Side-chain swaps in an antibody against a Bacteroidales DNA-binding protein

The starting design was an antibody Fv set against a largely helical face of a Bacteroidales DNA-binding protein from a Type I restriction-modification cluster.

Target: MNGNVWMSDFEIAELFGVTFAAVSSNIKSIFKTGVLKECSVSRYIRLENGNRADVYNLEMITALAFRLNSLPASTFREWLIKRAATATPPIILQVGRDSFLC

Starting design: VH: QVQLVQSGAEVKKPGASVKVSCKASGYTFDLSFMNWVRQATGQGLEWMGWMAPLNGKTGYAQKFQGRVTMTRNTSISTAYMELSSLRSEDTAVYYCARGSLESIPSLFGAMGVWGQGTTVTVSS VL: QSVLTQPPSVSAAPGQKVTISCSGSSSNSGIFSVYWYQQLPGTAPKLLIYSNSNRPSGIPDRFSGSKSGTSATLGITGLQTGDEADYYCGTRLASGGYILVFGGGTKLTVL

In silico complex, binder last:
Amino acid sequence: MNGNVWMSDFEIAELFGVTFAAVSSNIKSIFKTGVLKECSVSRYIRLENGNRADVYNLEMITALAFRLNSLPASTFREWLIKRAATATPPIILQVGRDSFLC
Amino acid sequence: QVQLVQSGAEVKKPGASVKVSCKASGYTFDLSFMNWVRQATGQGLEWMGWMAPLNGKTGYAQKFQGRVTMTRNTSISTAYMELSSLRSEDTAVYYCARGSLESIPSLFGAMGVWGQGTTVTVSS
Amino acid sequence: QSVLTQPPSVSAAPGQKVTISCSGSSSNSGIFSVYWYQQLPGTAPKLLIYSNSNRPSGIPDRFSGSKSGTSATLGITGLQTGDEADYYCGTRLASGGYILVFGGGTKLTVL
Repeated sequence: MNGNVWMSDFEIAELFGVTFAAVSSNIKSIFKTGVLKECSVSRYIRLENGNRADVYNLEMITALAFRLNSLPASTFREWLIKRAATATPPIILQVGRDSFLC
Repeated sequence: QVQLVQSGAEVKKPGASVKVSCKASGYTFDLSFMNWVRQATGQGLEWMGWMAPLNGKTGYAQKFQGRVTMTRNTSISTAYMELSSLRSEDTAVYYCARGSLESIPSLFGAMGVWGQGTTVTVSS
Repeated sequence: QSVLTQPPSVSAAPGQKVTISCSGSSSNSGIFSVYWYQQLPGTAPKLLIYSNSNRPSGIPDRFSGSKSGTSATLGITGLQTGDEADYYCGTRLASGGYILVFGGGTKLTVL
């Protein structure tokens, strides 16, 4: 699993088998808590289909996996934990050097 | 190059069982759900169930409960669908289909990669 | 019959636009996201649209999808003879477990 992953709210809903509303509501809740900063985990971009959307990185996607109650979300969590427990080499996350306030 | 390659055509008698294999390559087998879909001649697509390769969990369409078993062998990246108590109505092409493309992961729902299909003919 | 209803056939001339509808038949089915599949004669289905309106890589932009409520539409512009195929909508239902369902299919004829 290589490179940066960016997904829209509807792609995340597809990934985890939940509604757009459930994803949207949990994103808002995460931002409200301050656990993740919007500028660090989201961008406003043009998608491949020409539409514009907010997209979210792997850190937000992972946070959502731990908040959503669905079989795909639990499978994703299990997969992450298995890879972390058995990784050779270690999992290294590249934090942007500009983890700055937006 | 994500691929799903299925076993060859089968001819069976009513009451027998069939086990179709689906060998996966070009992606991490244990993340994406594997779906099985069938299509009788001149008919639409009919979803049969899903199987999660990571842990072997399954969910079957009500119509097939009690007759279908979906399994995998992760060491050879292969999924299996076994249908028992075959009837002439089970004559169809059987497809395996993966739940996502590698670059846009979808664990469930969007079937972005399909096997070539396995024709199963049930006749006396 | 099916949770998802499609017209059995549609036709249009090369270069024209056609739309194919997919209507949900149950409000409790919880149609989350609509997928579209193209099945060319003698081939396996191919994913055309996912999550209502998104195209997988390699699908030309003359294919489009939209959803409003429990209804979805596949639009095809600039029709080509190679577009002659069966088209299926699909969705997943959460209310009875994780179940996938397909519409009955629409045969597109390019005249």

All structures were computer models, and every effect on binding was predicted by scoring them, with nothing measured. Numbering runs sequentially along each chain; antibody residues are labelled VH or VL, and unlabelled residues belong to the target.

VH covered L71, T75 and W79 with nonpolar side chains and made polar links to E78 and K82. Its third loop reached E14 and L15, while VL tyrosines hydrogen-bonded to E11 and E14. Each variant was built from the best design so far, called the parent.

The first variant swapped D to E at VH position 30 and L to R at VH position 107. The aspartate had formed a salt bridge with K82, and the leucine had rested on L15 and P72. It scored below the parent and gave no reliable pose. A charge beside those nonpolar residues may have been unwelcome.

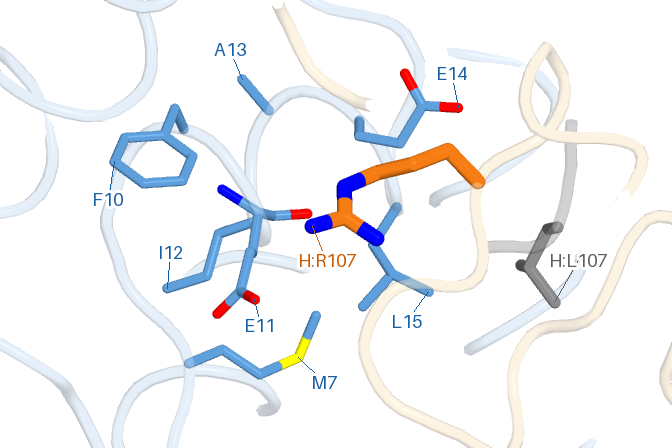
L to R at VH 107 near E14 and L15, overlaid on the parent's pose, with the old side chain gray, the new orange and target residues blue. These views use one predicted model apiece and draw its polar contacts as dashes; the text counts only contacts that most of the models share.

Next came L to Q at VH position 54, which lay against E78 and W79, and S to T at VL position 51, which grazed F10 and E14. The pair scored far below the parent. Its placement was uncertain, so lost nonpolar packing on W79 was only a possible cause.

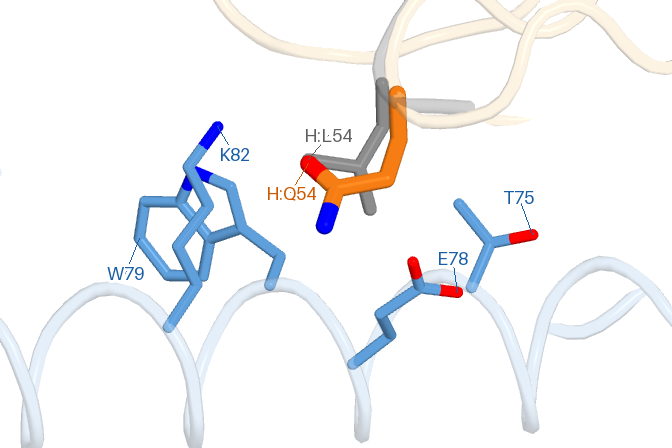
L to Q at VH 54 near E78 and W79, overlaid on the parent's pose.

Another variant swapped S to P at VH position 32, which had no stable contact, and P to A at VH position 105, which brushed M7 and L15. It scored above the parent, and both swaps were kept. The pose shifted: the alanine met E11 and made a backbone hydrogen bond with L15, and VH I104 settled onto V5, M7 and L15. Alanine has the backbone NH that proline lacks, which may have helped, though VH P32 could have contributed indirectly.

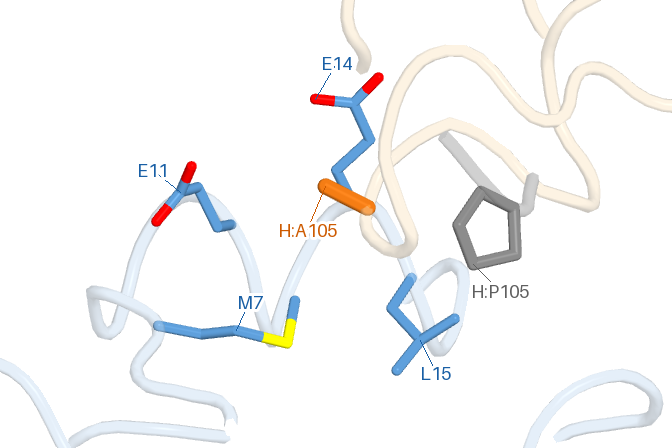
P to A at VH 105 near E11 and L15, with the old binder overlaid on the new pose.

D to I at VH position 30 was paired with I to R at VL position 31. The aspartate now bonded to W79 and R83, and the VL isoleucine leaned on T19. The result scored below the parent. Neither replacement held a contact, so either loss could have mattered.

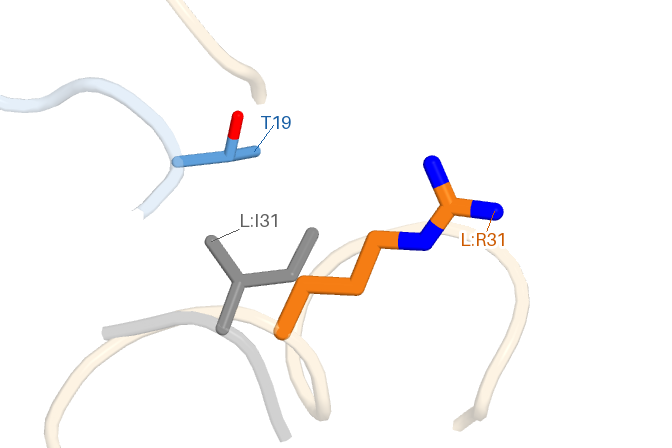
I to R at VL 31, beside T19.

S to K at VL position 51 came with R to N at VL position 92. The serine had hydrogen-bonded to E14, and the arginine had lain against G17. This variant scored below the parent. The lysine formed a salt bridge with E11, but the asparagine lost touch, the pose moved, and VH A105 gave up its bond to L15. Those losses apparently outweighed the new charge pair.

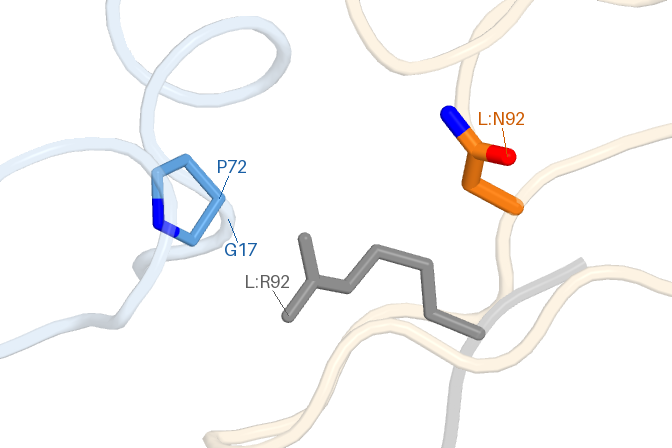
R to N at VL 92, near G17 and P72.

Two VH swaps followed: A to S at position 52, which had no regular partner, and I to L at position 104, which touched V5, M7 and L15. Scoring above the parent, this variant replaced it. The serine grazed T75, and the leucine met M1, M7 and L15. Leucine's branching may have fitted the patch better, but neither swap was tested alone.

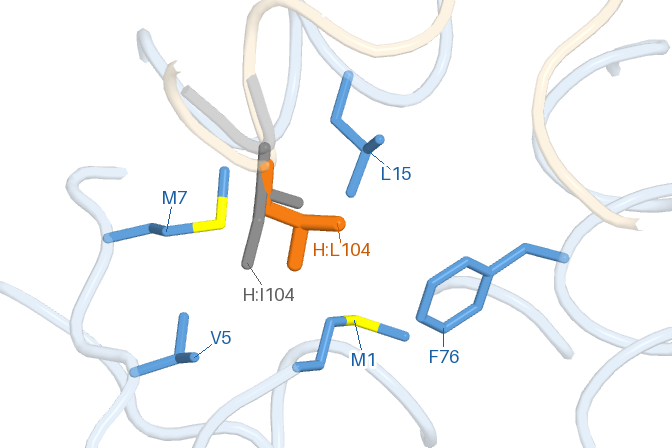
I to L at VH 104, among M1, V5, M7, L15 and F76.

W to F at VH position 50, which rested on L71, was combined with A to W at VH position 105, then against E11 and E14. The variant scored about level with the parent, which was retained. Phenylalanine still covered L71, and the new tryptophan added M7 while VH L107 lost L15. Gains and losses may have cancelled.

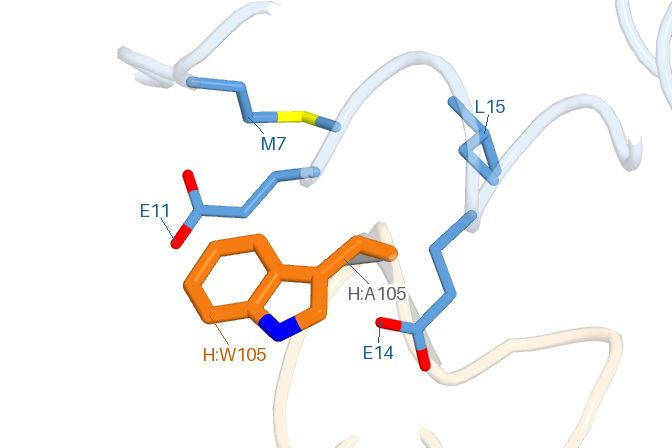
A to W at VH 105, near M7, E11, E14 and L15.

The next swaps were F to S at VH position 33, which covered L71 and T75, and S to H at VL position 51, a hydrogen-bond partner of E14. Together they scored below the parent. The new serine made no lasting contact, and the histidine lay on F10 and E11 without bonding to E14. Bonds gained elsewhere seemingly could not compensate.

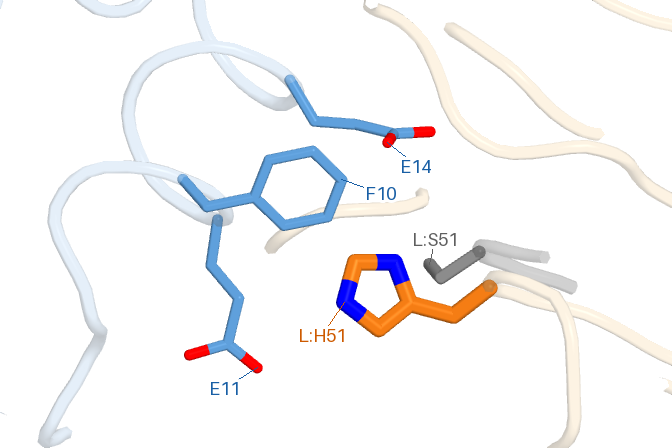
S to H at VL 51, near F10, E11 and E14.

N to G at VH position 55 accompanied G to L at VL position 97. The asparagine had hydrogen-bonded to E78, while the VL glycine had no settled contact. This scored far below the parent. The E78 bond vanished, as did bonds to W79 and K82, and the leucine only skimmed L71. Adding one glycine and removing another may also have disturbed both loops.

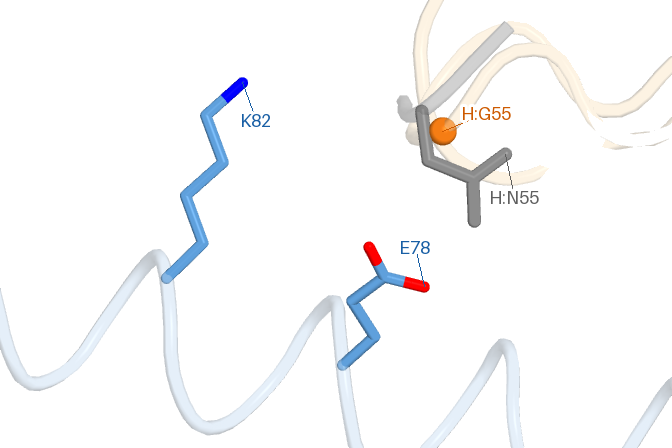
N to G at VH 55, near E78 and K82.

In VL, G to D at position 30, which had no steady partner, joined F to Y at position 32, which sat on G17. The variant scored above the parent, and both swaps carried forward. The tyrosine lay against G17 and V18 and hydrogen-bonded to the G17 backbone, while the aspartate stayed free. The added hydroxyl was the likelier contributor, although it was not isolated.

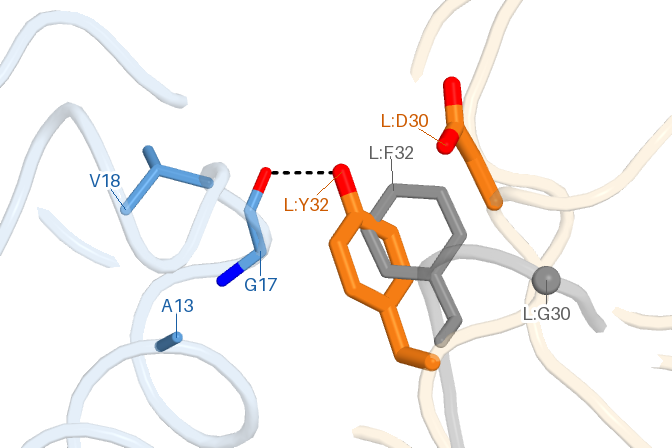
F to Y at VL 32 and G to D at VL 30, with A13, G17 and V18.

S to K at VH position 106, which brushed E14, was tried with Y to T at VL position 32, the partner of G17 and V18. The score fell far below the parent's. Neither new residue engaged the target, and threonine was probably too short to reach where tyrosine had.

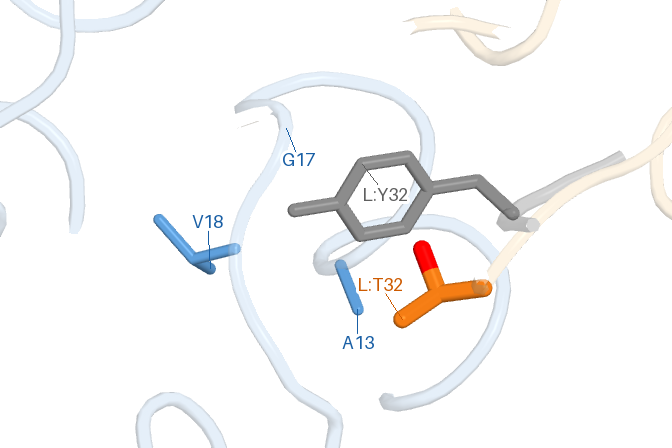
Y to T at VL 32, near A13, G17 and V18.

A to Y at VH position 105 went with R to N at VL position 92. The alanine had touched E11, and the arginine now hydrogen-bonded to the E14 backbone. This pair scored far below the parent. Tyrosine added M7, but the asparagine was disengaged, and other residues lost contacts with L15 and L71. Since a bulky tryptophan had been tolerated at VH 105, losing the arginine seemed the likelier cause.

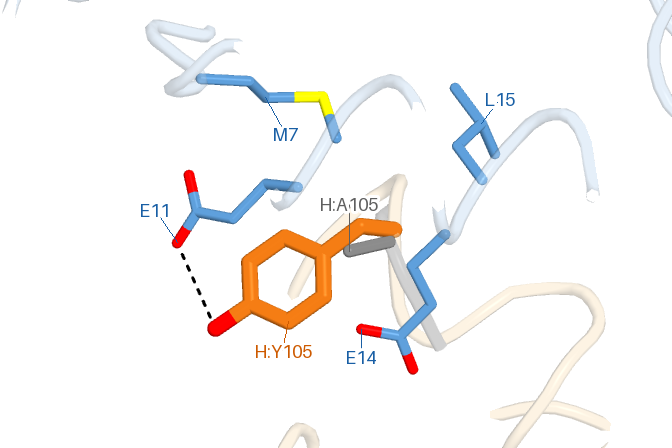
A to Y at VH 105, near M7, E11, E14 and L15.

Then came L to F at VH position 107, which rested on L15, and R to H at VL position 92, bonded to the E14 backbone. They scored far below the parent. Phenylalanine hardly met L15, histidine touched E14 without the bond, and two aromatic contacts with L71 disappeared. The rigid rings perhaps fitted less well than the flexible chains they replaced.

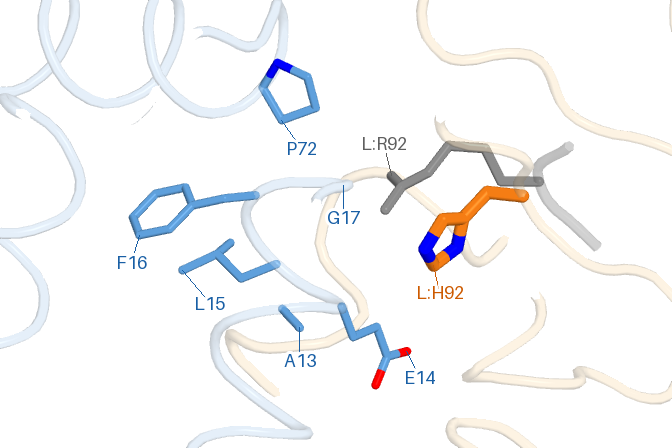
R to H at VL 92, near E14, G17 and P72.

Within VH, T to Y at position 28, which grazed R83, was paired with F to I at position 108, which spanned L15, P72 and T75. The variant scored far below the parent. Although tyrosine gained M1 and W79, isoleucine kept only P72, and VH L104 and VH A105 lost packing. The phenylalanine may have seated the whole loop.

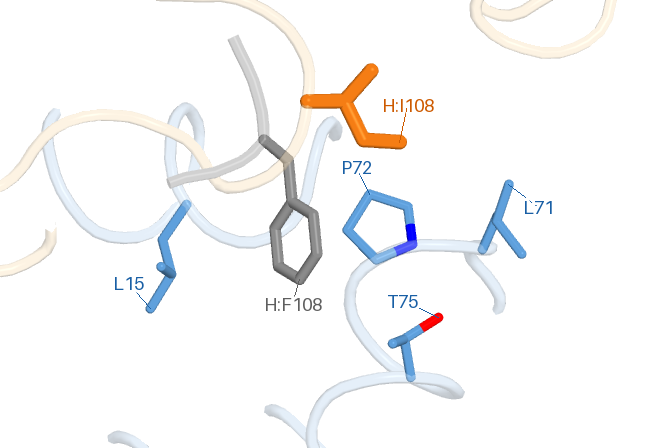
F to I at VH 108, among L15, L71, P72 and T75.

A to P at VH position 105 and Y to F at VL position 32 restored two starting residues. The alanine had met E11, and the tyrosine G17 and V18. This scored below the parent. Proline merely brushed L15 and phenylalanine held no contact, consistent with a role for the alanine, the hydroxyl or both.

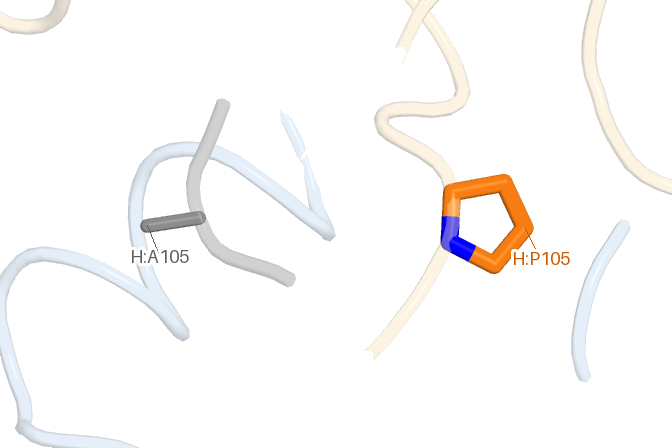
A to P at VH 105, with the old binder overlaid on the new pose and no target residue near enough to draw.

Another VH pair was W to V at position 50, which covered L71, and L to N at position 54, which lay on E78 and W79. It scored below the parent. Valine scarcely reached L71, while asparagine kept W79 and made a backbone hydrogen bond to K82. Reduced nonpolar surface plausibly cost more than the new contacts returned.

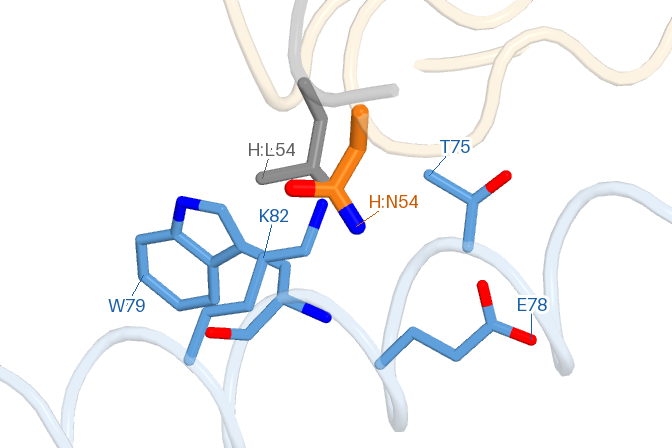
L to N at VH 54, near E78, W79 and K82.

L to K at VH position 54 was combined with L to F at VH position 104. The first leucine had touched E78 and W79, and the second M7, L15 and F76. The variant scored far below the parent, with no trustworthy pose to explain why. Charge at one site or crowding at the other was possible.

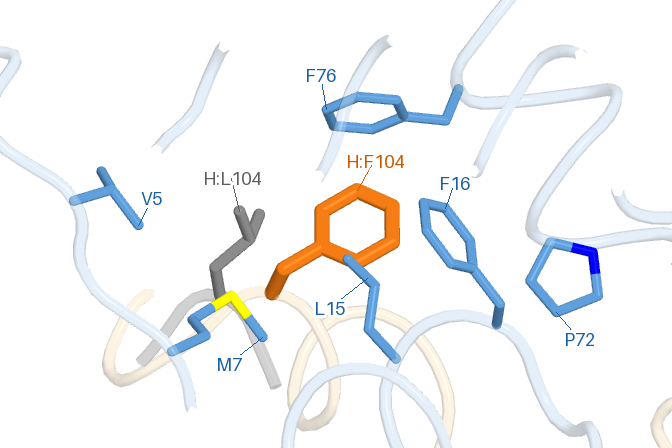
L to F at VH 104 near M7, L15 and F76, overlaid on the parent's pose.

S to Y at VH position 106, lightly touching E14, came with R to Y at VL position 92, bonded to the E14 backbone. These scored far below the parent. The VH tyrosine found no partner, while the VL tyrosine bonded to the backbones of A13, E14 and V18. However, VH L104 lost L15 and F76, and VH F33 lost L71, suggesting that extra hydrogen bonds could not repay disturbed packing.

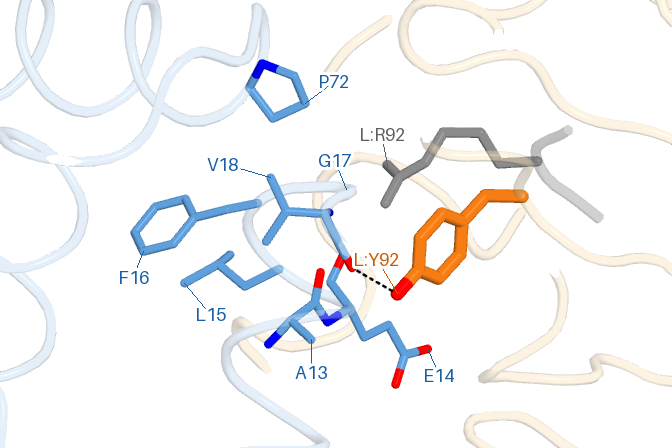
R to Y at VL 92, near A13, E14, G17 and V18.

The best design therefore carried P32, S52, L104 and A105 in VH, with D30 and Y32 in VL. It scored far above the start, and its interface was predicted with confidence.

Best design: VH: QVQLVQSGAEVKKPGASVKVSCKASGYTFDLPFMNWVRQATGQGLEWMGWMSPLNGKTGYAQKFQGRVTMTRNTSISTAYMELSSLRSEDTAVYYCARGSLESLASLFGAMGVWGQGTTVTVSS VL: QSVLTQPPSVSAAPGQKVTISCSGSSSNSDIYSVYWYQQLPGTAPKLLIYSNSNRPSGIPDRFSGSKSGTSATLGITGLQTGDEADYYCGTRLASGGYILVFGGGTKLTVL

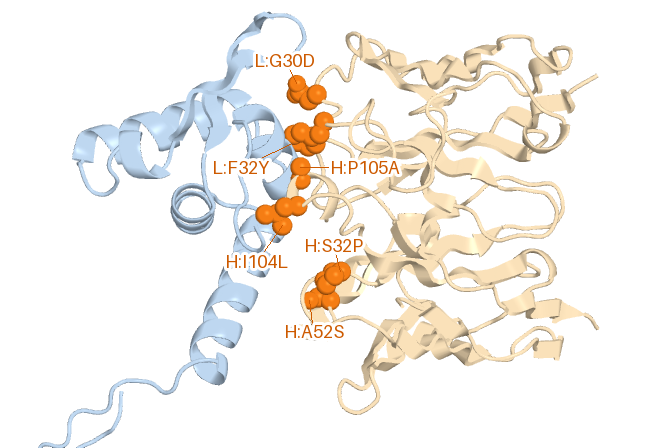
The final complex, with the target pale blue, the binder pale orange and side chains changed from the start as orange spheres.

The predictions favored nonpolar cover for the target's hydrophobic surface: leucines at VH 104 and 107 and phenylalanine at VH 108 around L15, aromatic rings at VH 33, VH 50 and VL 98 on L71, and leucines at VH 31 and 54 on W79. Alanine was preferred to proline at VH 105.

Around that core, they favored well-placed polar groups: VH D30 for W79 and R83, VH N55 for E78, and hydroxyls at VL 33, 35 and 51 for E14, with VL R92 and VL Y32 reaching the backbone at E14 and G17. Although paired swaps left individual effects uncertain, the predictions argued against shrinking the contact rings to small side chains, making the leucines polar or charged, replacing VL R92, or gaining bonds at the expense of existing packing.